# Reading the interface between a nanobody and ArsD

The target is ArsD, an arsenite efflux transporter metallochaperone from Pseudomonadota: MKKLEIYDPAMCCSTGVCGPEVDPVLVQFAADLKWVAEQGVTVQRYNLGQEPQAFAANADVVKQMATGMDRLPVVLVDGEIVSAGIYLTRAQLAHKLGLA

The starting binder is a nanobody (VHH): QVQLVESGGGLVRTGGSLRLSCAASGSSLIVSVWKWYRQAPGLQREWIATIISNDHTEYASSVEGRFTGSRENEETVYLYLNNLEPEDTAVYYCEVSDLLRQRKYWGQGTQVTVSS

Modelled complex:
């Protein structure tokens, strides 16, 4: 029904686990995105280091990046930017998606 | 490293038209923003256009409706100058921002001269 898109900065992986290193914010965010998908939301995630063409294809995302790299991650709901520069909490994701 | 070359300038009469080109060489500019500036004698450089894609362009009020920017591919943009006036006389510069590598590049400019 709704589509959630996340354009991540360049990083080793989106799960927050890159070899021995653990980023608890990214681990929690990945878990929250799994919960969002279980609610019937289509979730698509792009990594700048691995998928630059996906960024180039979205001029609104490119415009955010032109302001500064600290504008990543960029989060879109149904093609409209709802946040930039932060990893949203589960409650914030649910609110942006109309799940509560 | 990227080198930018502007071309297409020249002498035209009031009401005339020109097409400026900006071509990059060296590296692929997959995630990039292109801008056009101009500088008239004795004045500061003026932003006139931003090109992200053919559907996402922005223009200074002084040129909106007369100038059109377009992007041909990852390495080339154009600026179409229509209904030129003597006040449009300037050196026109292209800038590209490579957002993946966080680098900016400038060309050396191309002269546009509009006679009465």
């Amino acid at each position: 029904m709704k589509k959630l898109e996340i354009y991540d900065p360049a990083m080793c992986c989106s799960t927050g686990v890159c070899g021995p290193e653990v980023d608890p914010v990214l681990v929690q965010f990945a878990a929250d995105l799994k919960w969002v998908a279980e609610q019937g939301v289509t979730v698509q995630r792009y990594n700048l280091g691995q998928e630059p063409q996906a960024f180039a294809a979205n001029a609104d995302v490119v415009k955010q990046m032109a302001t500064g790299m600290d504008r990543l991650p960029v989060v879109l709901v149904d093609g409209e930017i709802v946040s930039a520069g932060i990893y949203l909490t589960r409650a914030q994701l649910a609110h942006k998606l109309g799940l509560a | 490293q990227v080198q930018l070359v502007e071309s297409g300038g020249g002498l035209v009469r009031t009401g005339g038209s020109l097409r400026l080109s900006c071509a990059a060489s060296g590296s692929s500019l997959i995630v990039s923003v292109w801008k056009w500036y101009r500088q008239a004698p004795g004045l500061q450089r003026e932003w006139i256009a931003t090109i992200i894609s053919n559907d996402h362009t922005e223009y200074a009020s002084s040129v909106e409706g007369r100038f059109t920017g377009s992007r041909e591919n990852e390495e080339t943009v154009y600026l179409y100058l229509n209904n030129l006036e003597p006040e449009d006389t300037a050196v026109y510069y292209c800038e590209v921002s490579d957002l993946l590598r966080q680098r900016k590049y400038w060309g050396q400019g191309t002269q546009v001269t509009v006679s009465s």

The site on ArsD is largely nonpolar. Helices supply Pro52, Gln53, Phe55, Ala56, Ala59, Val62, Lys63, Met65, Ala66 and Thr67, and loops add Leu48, Gly68 and Met69. Numbering is sequential along each chain, with no antibody scheme, and every mutation is in the nanobody. All structures and outcomes here come from computation, not experiment.

## 1. S53N

Q: Ser53, in CDR2, only grazes the target's Ala59. What does S53N do?

A: Predicted binding is essentially unchanged, so the start remains the running best. Asn53 brushes the target's Ala56 and Ala59, and the nanobody's Glu74 gains a hydrogen bond to ArsD's Gln53, to no evident benefit.

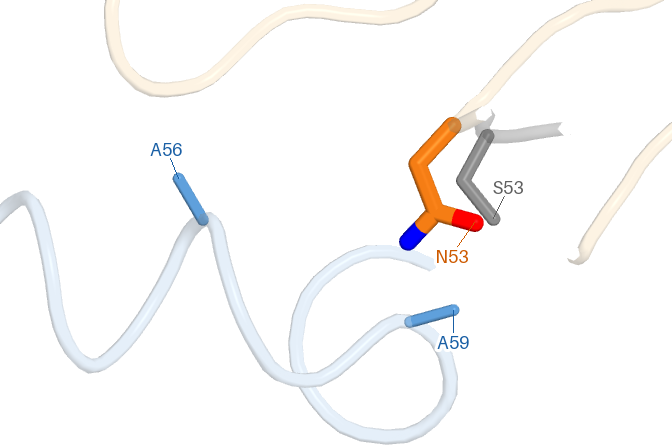
S53N beside the target's Ala56 and Ala59, with the old side chain gray, the new one orange and target residues blue. Only one of the repeated predictions is pictured each time, with dashes for its possible hydrogen bonds; a bond that most other predictions lack is treated as absent in the text.

## 2. S32M

Q: Ser32, in CDR1, lies in faint contact with the target's Val62. How does S32M fare?

A: It is predicted to bind about as tightly and is not kept. Despite its length, methionine still only skims Val62, although the nanobody's Val31 now packs there.

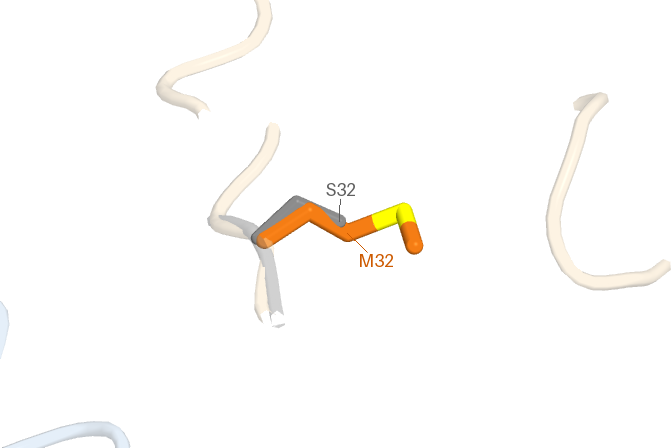
S32M, with no target residue close enough to draw.

## 3. L99I

Q: Leu99, in CDR3, rests against the target's Met65 and Ala66. What follows from L99I?

A: The design is predicted to bind more weakly and is dropped. It has no reliable pose. Isoleucine is just as greasy but branches nearer the backbone, so shape probably matters here.

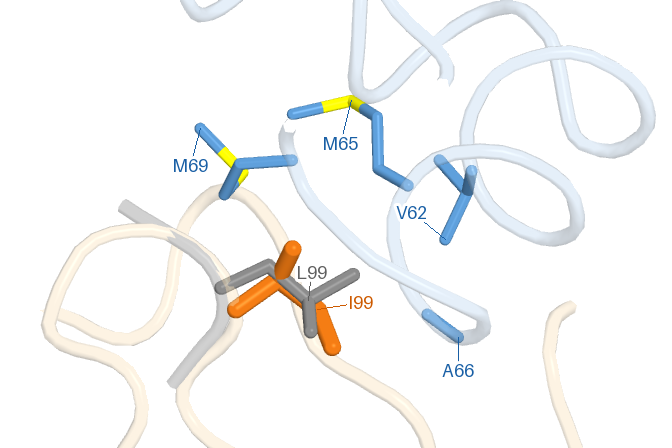
L99I near the target's Val62, Met65, Ala66 and Met69.

## 4. V31L+L99Q

Q: Val31, in CDR1, packs against the target's Pro52 and Met65, and Leu99 against Met65 and Ala66. What about V31L+L99Q?

A: This pair is predicted to bind far more weakly and is discarded. The model cannot place it confidently. A polar amide may suit Leu99's nonpolar patch poorly, but this design cannot separate the two mutations.

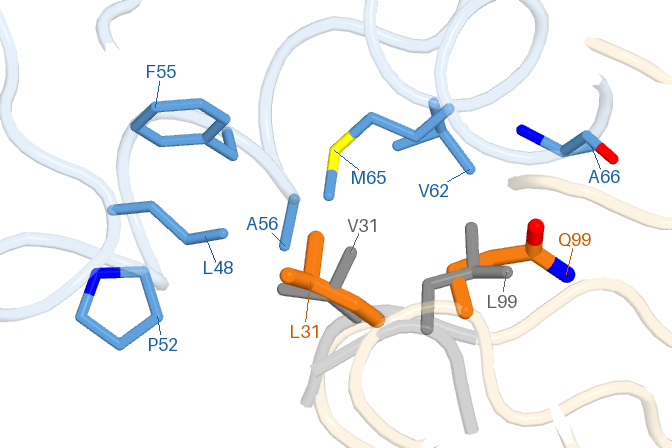
V31L+L99Q among target residues including Pro52, Met65 and Ala66.

## 5. Q102D

Q: Gln102, in CDR3, leans on the target's Met69. What happens with Q102D?

A: Predicted binding hardly moves, and glutamine stays. Aspartate keeps the Met69 contact, and its tolerated charge suggests a partly exposed position.

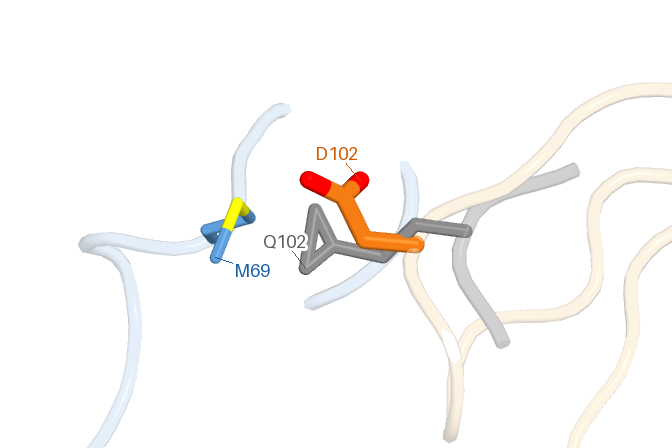
Q102D beside the target's Met69.

## 6. S53F

Q: Return to Ser53 and its glancing contact with the target's Ala59. What does S53F bring?

A: It is predicted to bind far more weakly and is set aside. No dependable pose emerges. Since serine and asparagine both fit, the ring may be too bulky so near the target's helix.

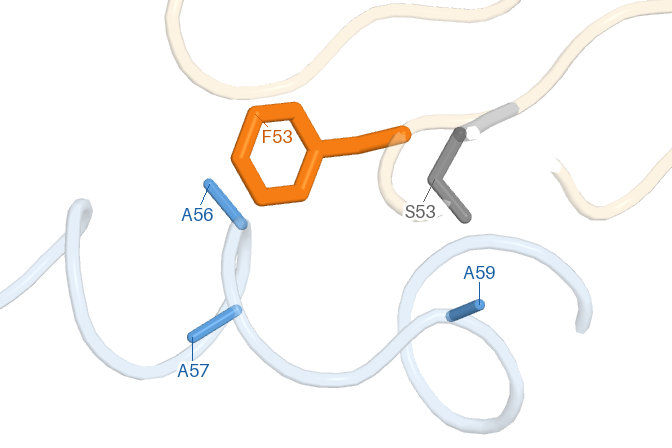
S53F near the target's Ala56, Ala57 and Ala59.

## 7. Q102M

Q: Gln102 still meets the target's Met69. How does Q102M compare?

A: Binding is predicted to be much the same, so the start stands. Methionine also packs only on Met69, suggesting that nonpolar character alone adds little.

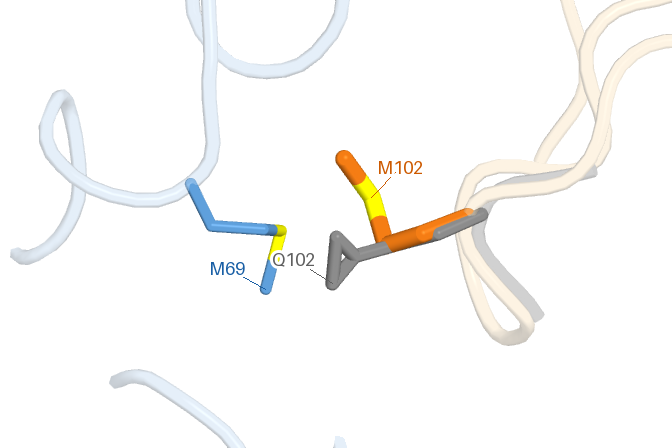
Q102M beside the target's Met69.

## 8. V33I

Q: Val33, in CDR1, lightly touches the target's Val62 and Ala66. What comes of V33I?

A: The prediction is level with the running best, and valine stays. Ile33 packs against Val62, and the hydrogen bond from the nanobody's Glu74 to ArsD's Gln53 reappears. Added contacts need not mean tighter predicted binding.

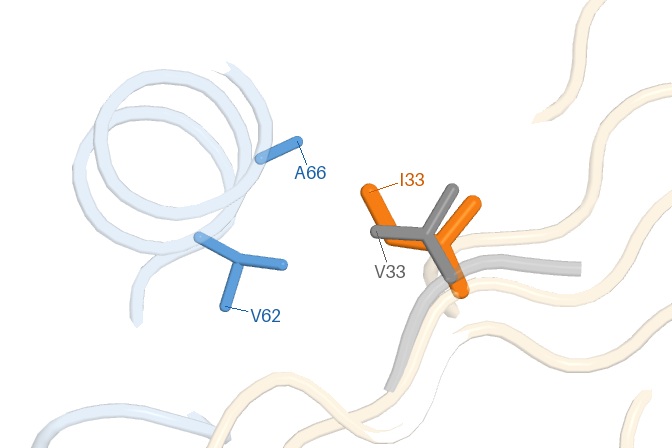
V33I with the target's Val62 and Ala66.

## 9. Q102W

Q: Gln102 has the target's Met69 as its only packing partner. What does Q102W do?

A: This design is predicted to bind more tightly and becomes the running best. Trp102 covers the target's Met65, Gly68 and Met69, while the nanobody's Leu100 adds a contact with ArsD's Pro52. Glycine has no side chain, which probably lets the broad ring lie close and cover surface that smaller residues miss.

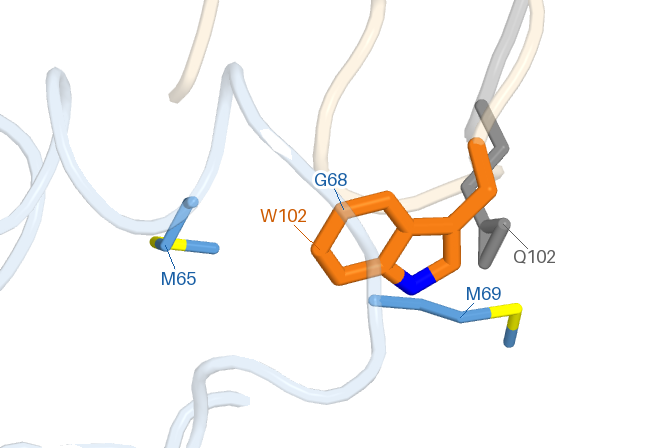
Q102W against the target's Met65, Gly68 and Met69.

## 10. V31E

Q: In the running best, Val31 sits against the target's Pro52, Phe55 and Met65. What about V31E?

A: Glutamate is predicted to bind far more weakly and is rejected. The pose becomes uncertain. A carboxylate in this nonpolar pocket would likely shed its water without finding a compensating partner.

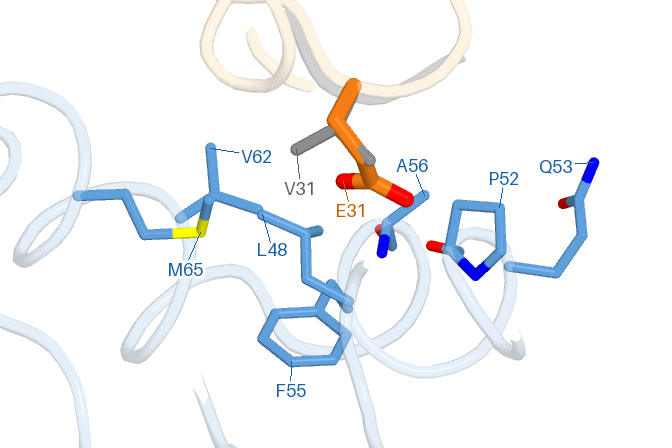
V31E laid onto the earlier design's pose, near target residues including Pro52, Phe55 and Met65.

## 11. E58P

Q: In the running best, Glu58 of CDR2 forms a salt bridge with the target's Lys63. How does E58P fare?

A: The variant is predicted to bind more weakly, so glutamate stays. Pro58 makes no lasting contact with ArsD. Losing the charge pair is a likely cause, though proline may also strain the backbone.

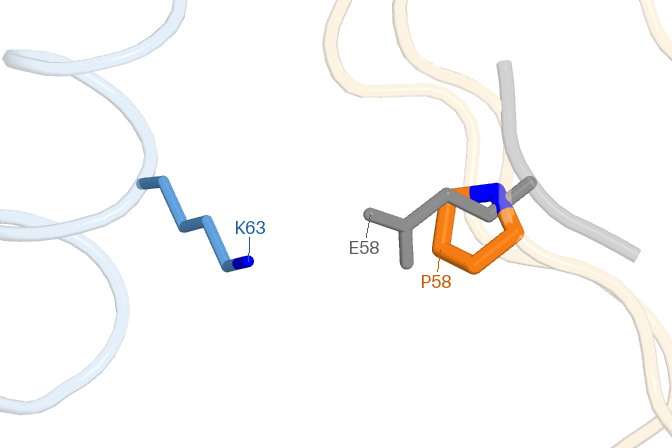
E58P near the target's Lys63.

## 12. V31Y

Q: Consider Val31 again, among the target's Pro52, Phe55 and Met65. What follows from V31Y?

A: With tyrosine, the nanobody is predicted to bind far more weakly, and valine is retained. There is no trustworthy pose. The rigid ring and its hydroxyl probably exceed the room available.

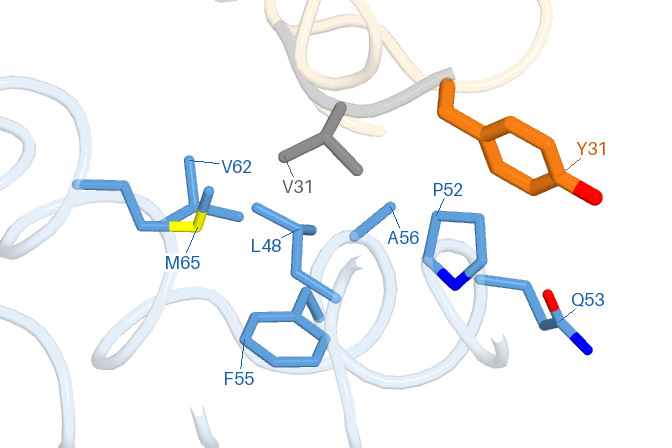
V31Y among target residues including Pro52, Phe55 and Met65.

## 13. V31L

Q: From those same Val31 contacts, what does V31L do?

A: Predicted binding holds steady, and the running best is unchanged. Leu31 keeps the target's Phe55 and Met65, trading Pro52 for Ala56. The pocket seems to accept a modest aliphatic side chain. This points to L99Q as the problem in design 4, although that design lacked Trp102.

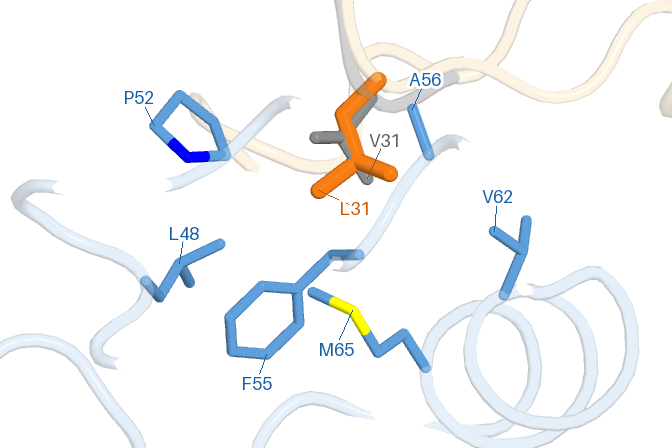
V31L among target residues including Phe55, Ala56 and Met65.

## 14. V31F+L100F

Q: Val31 occupies its pocket, while Leu100, in CDR3, packs against the target's Leu48 and Pro52. What comes of V31F+L100F?

A: Together they are predicted to bind far more weakly, and neither is kept. The complex cannot be modelled with confidence. Crowding at position 31 would agree with the tyrosine result, but either ring could be responsible.

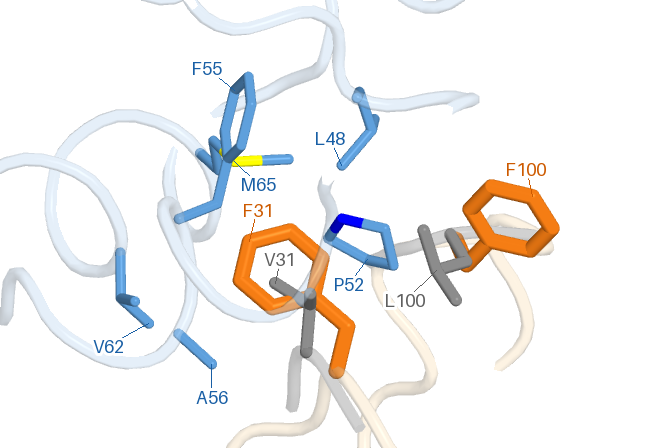
V31F+L100F near target residues including Leu48, Pro52, Phe55 and Met65.

## 15. S32A

Q: Ser32 still just brushes the target's Val62. What happens with S32A?

A: Alanine is predicted to bind more tightly, and this design, which keeps Trp102, is the new running best. Ala32 remains in faint contact with Val62, and Trp102 loses its packing on ArsD's Met65. The contacts do not explain the gain.

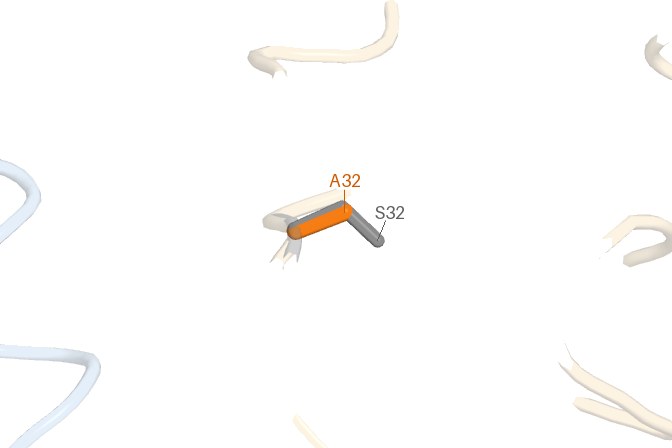
S32A, with no target residue near enough to show.

## 16. A32S+W102G

Q: Ala32 grazes the target's Val62, and Trp102 lies on its Gly68 and Met69. How does A32S+W102G compare?

A: It is predicted to bind far more weakly and is dropped. Ser32 still grazes Val62, Gly102 has no stable target contact, and the nanobody's Leu100 loses ArsD's Pro52. Both earlier gains are removed, so both mutations probably contribute.

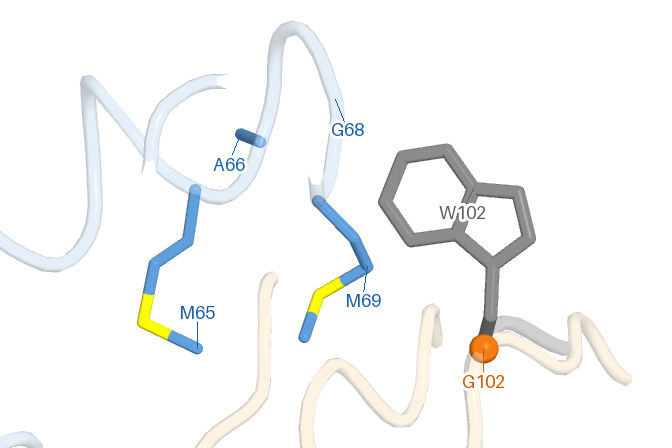
W102G near the target's Met65, Ala66, Gly68 and Met69.

## 17. W102Q

Q: Trp102 spans the target's Gly68 and Met69. What does W102Q do, with Ala32 left in place?

A: Glutamine is predicted to bind more weakly, so tryptophan stays. Gln102 reaches only Met69. This single reversal supports the inference that the ring's wider coverage matters.

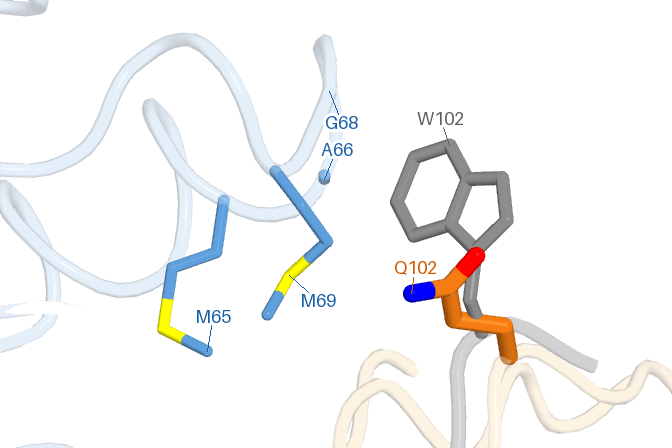
W102Q near the target's Met65, Ala66, Gly68 and Met69.

## 18. S97R+L100I

Q: Ser97, in CDR3, has no consistent target contact, and Leu100 packs on ArsD's Leu48 and Pro52. What about S97R+L100I?

A: The pair is predicted to bind more tightly and becomes the running best. Arg97 likewise makes no steady contact, Ile100 keeps only Leu48, and Trp102 gains the target's Ala66. CDR3 may settle differently, but neither mutation can be credited alone.

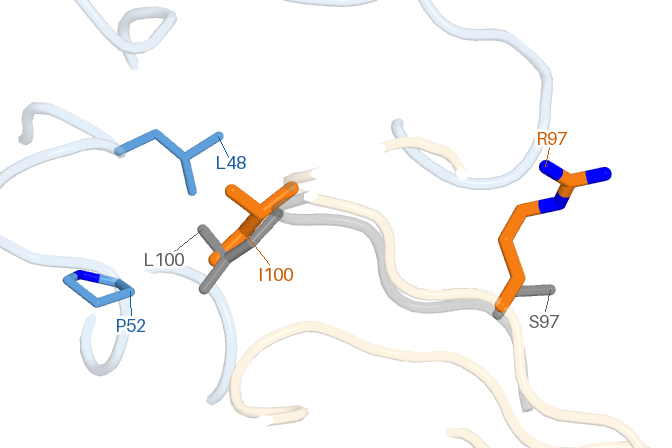
S97R+L100I with the target's Leu48 and Pro52.

## What this target wants

The best design overall carries S32A+S97R+L100I+Q102W: QVQLVESGGGLVRTGGSLRLSCAASGSSLIVAVWKWYRQAPGLQREWIATIISNDHTEYASSVEGRFTGSRENEETVYLYLNNLEPEDTAVYYCEVRDLIRWRKYWGQGTQVTVSS

It has a confidently modelled interface and is predicted to bind far more tightly than the start.

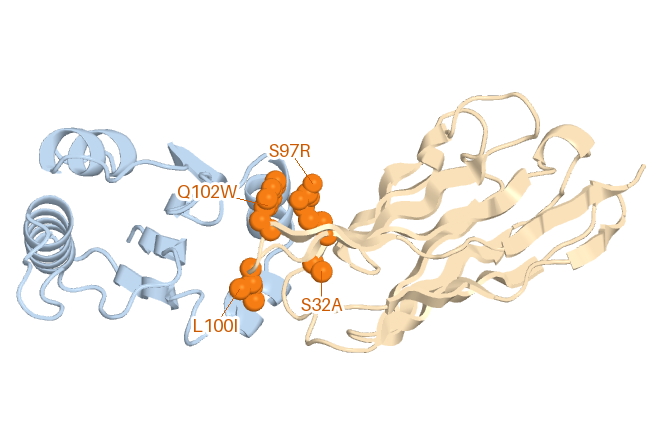
The final complex, with the target pale blue, the binder pale orange and side chains that differ from the start as orange spheres.

The predictions favor a closely fitted nonpolar core. The nanobody needs a modest aliphatic residue, valine or leucine, at position 31 against ArsD's Phe55 and Met65, and leucine at 99 against Met65 and Ala66. A broad tryptophan at 102 covers the target's Ala66, Gly68 and Met69. Alanine is favored at 32, as is Ile100, on the target's Leu48, when paired with Arg97.

Glu58 supplies the negative charge opposite the target's Lys63. Several other contacts were never tested by mutation: Ile30 on ArsD's Pro52 and Gln53, Ile52 on its Ala59, Val62 and Lys63, His56 on its Ala59, and the framework Glu74 hydrogen bond to its Gln53.

In the nanobody, the predictions argue against a negative charge or an aromatic ring at 31, a bulky ring at 53, proline at 58, isoleucine and probably glutamine at 99, and giving up the ring at 102.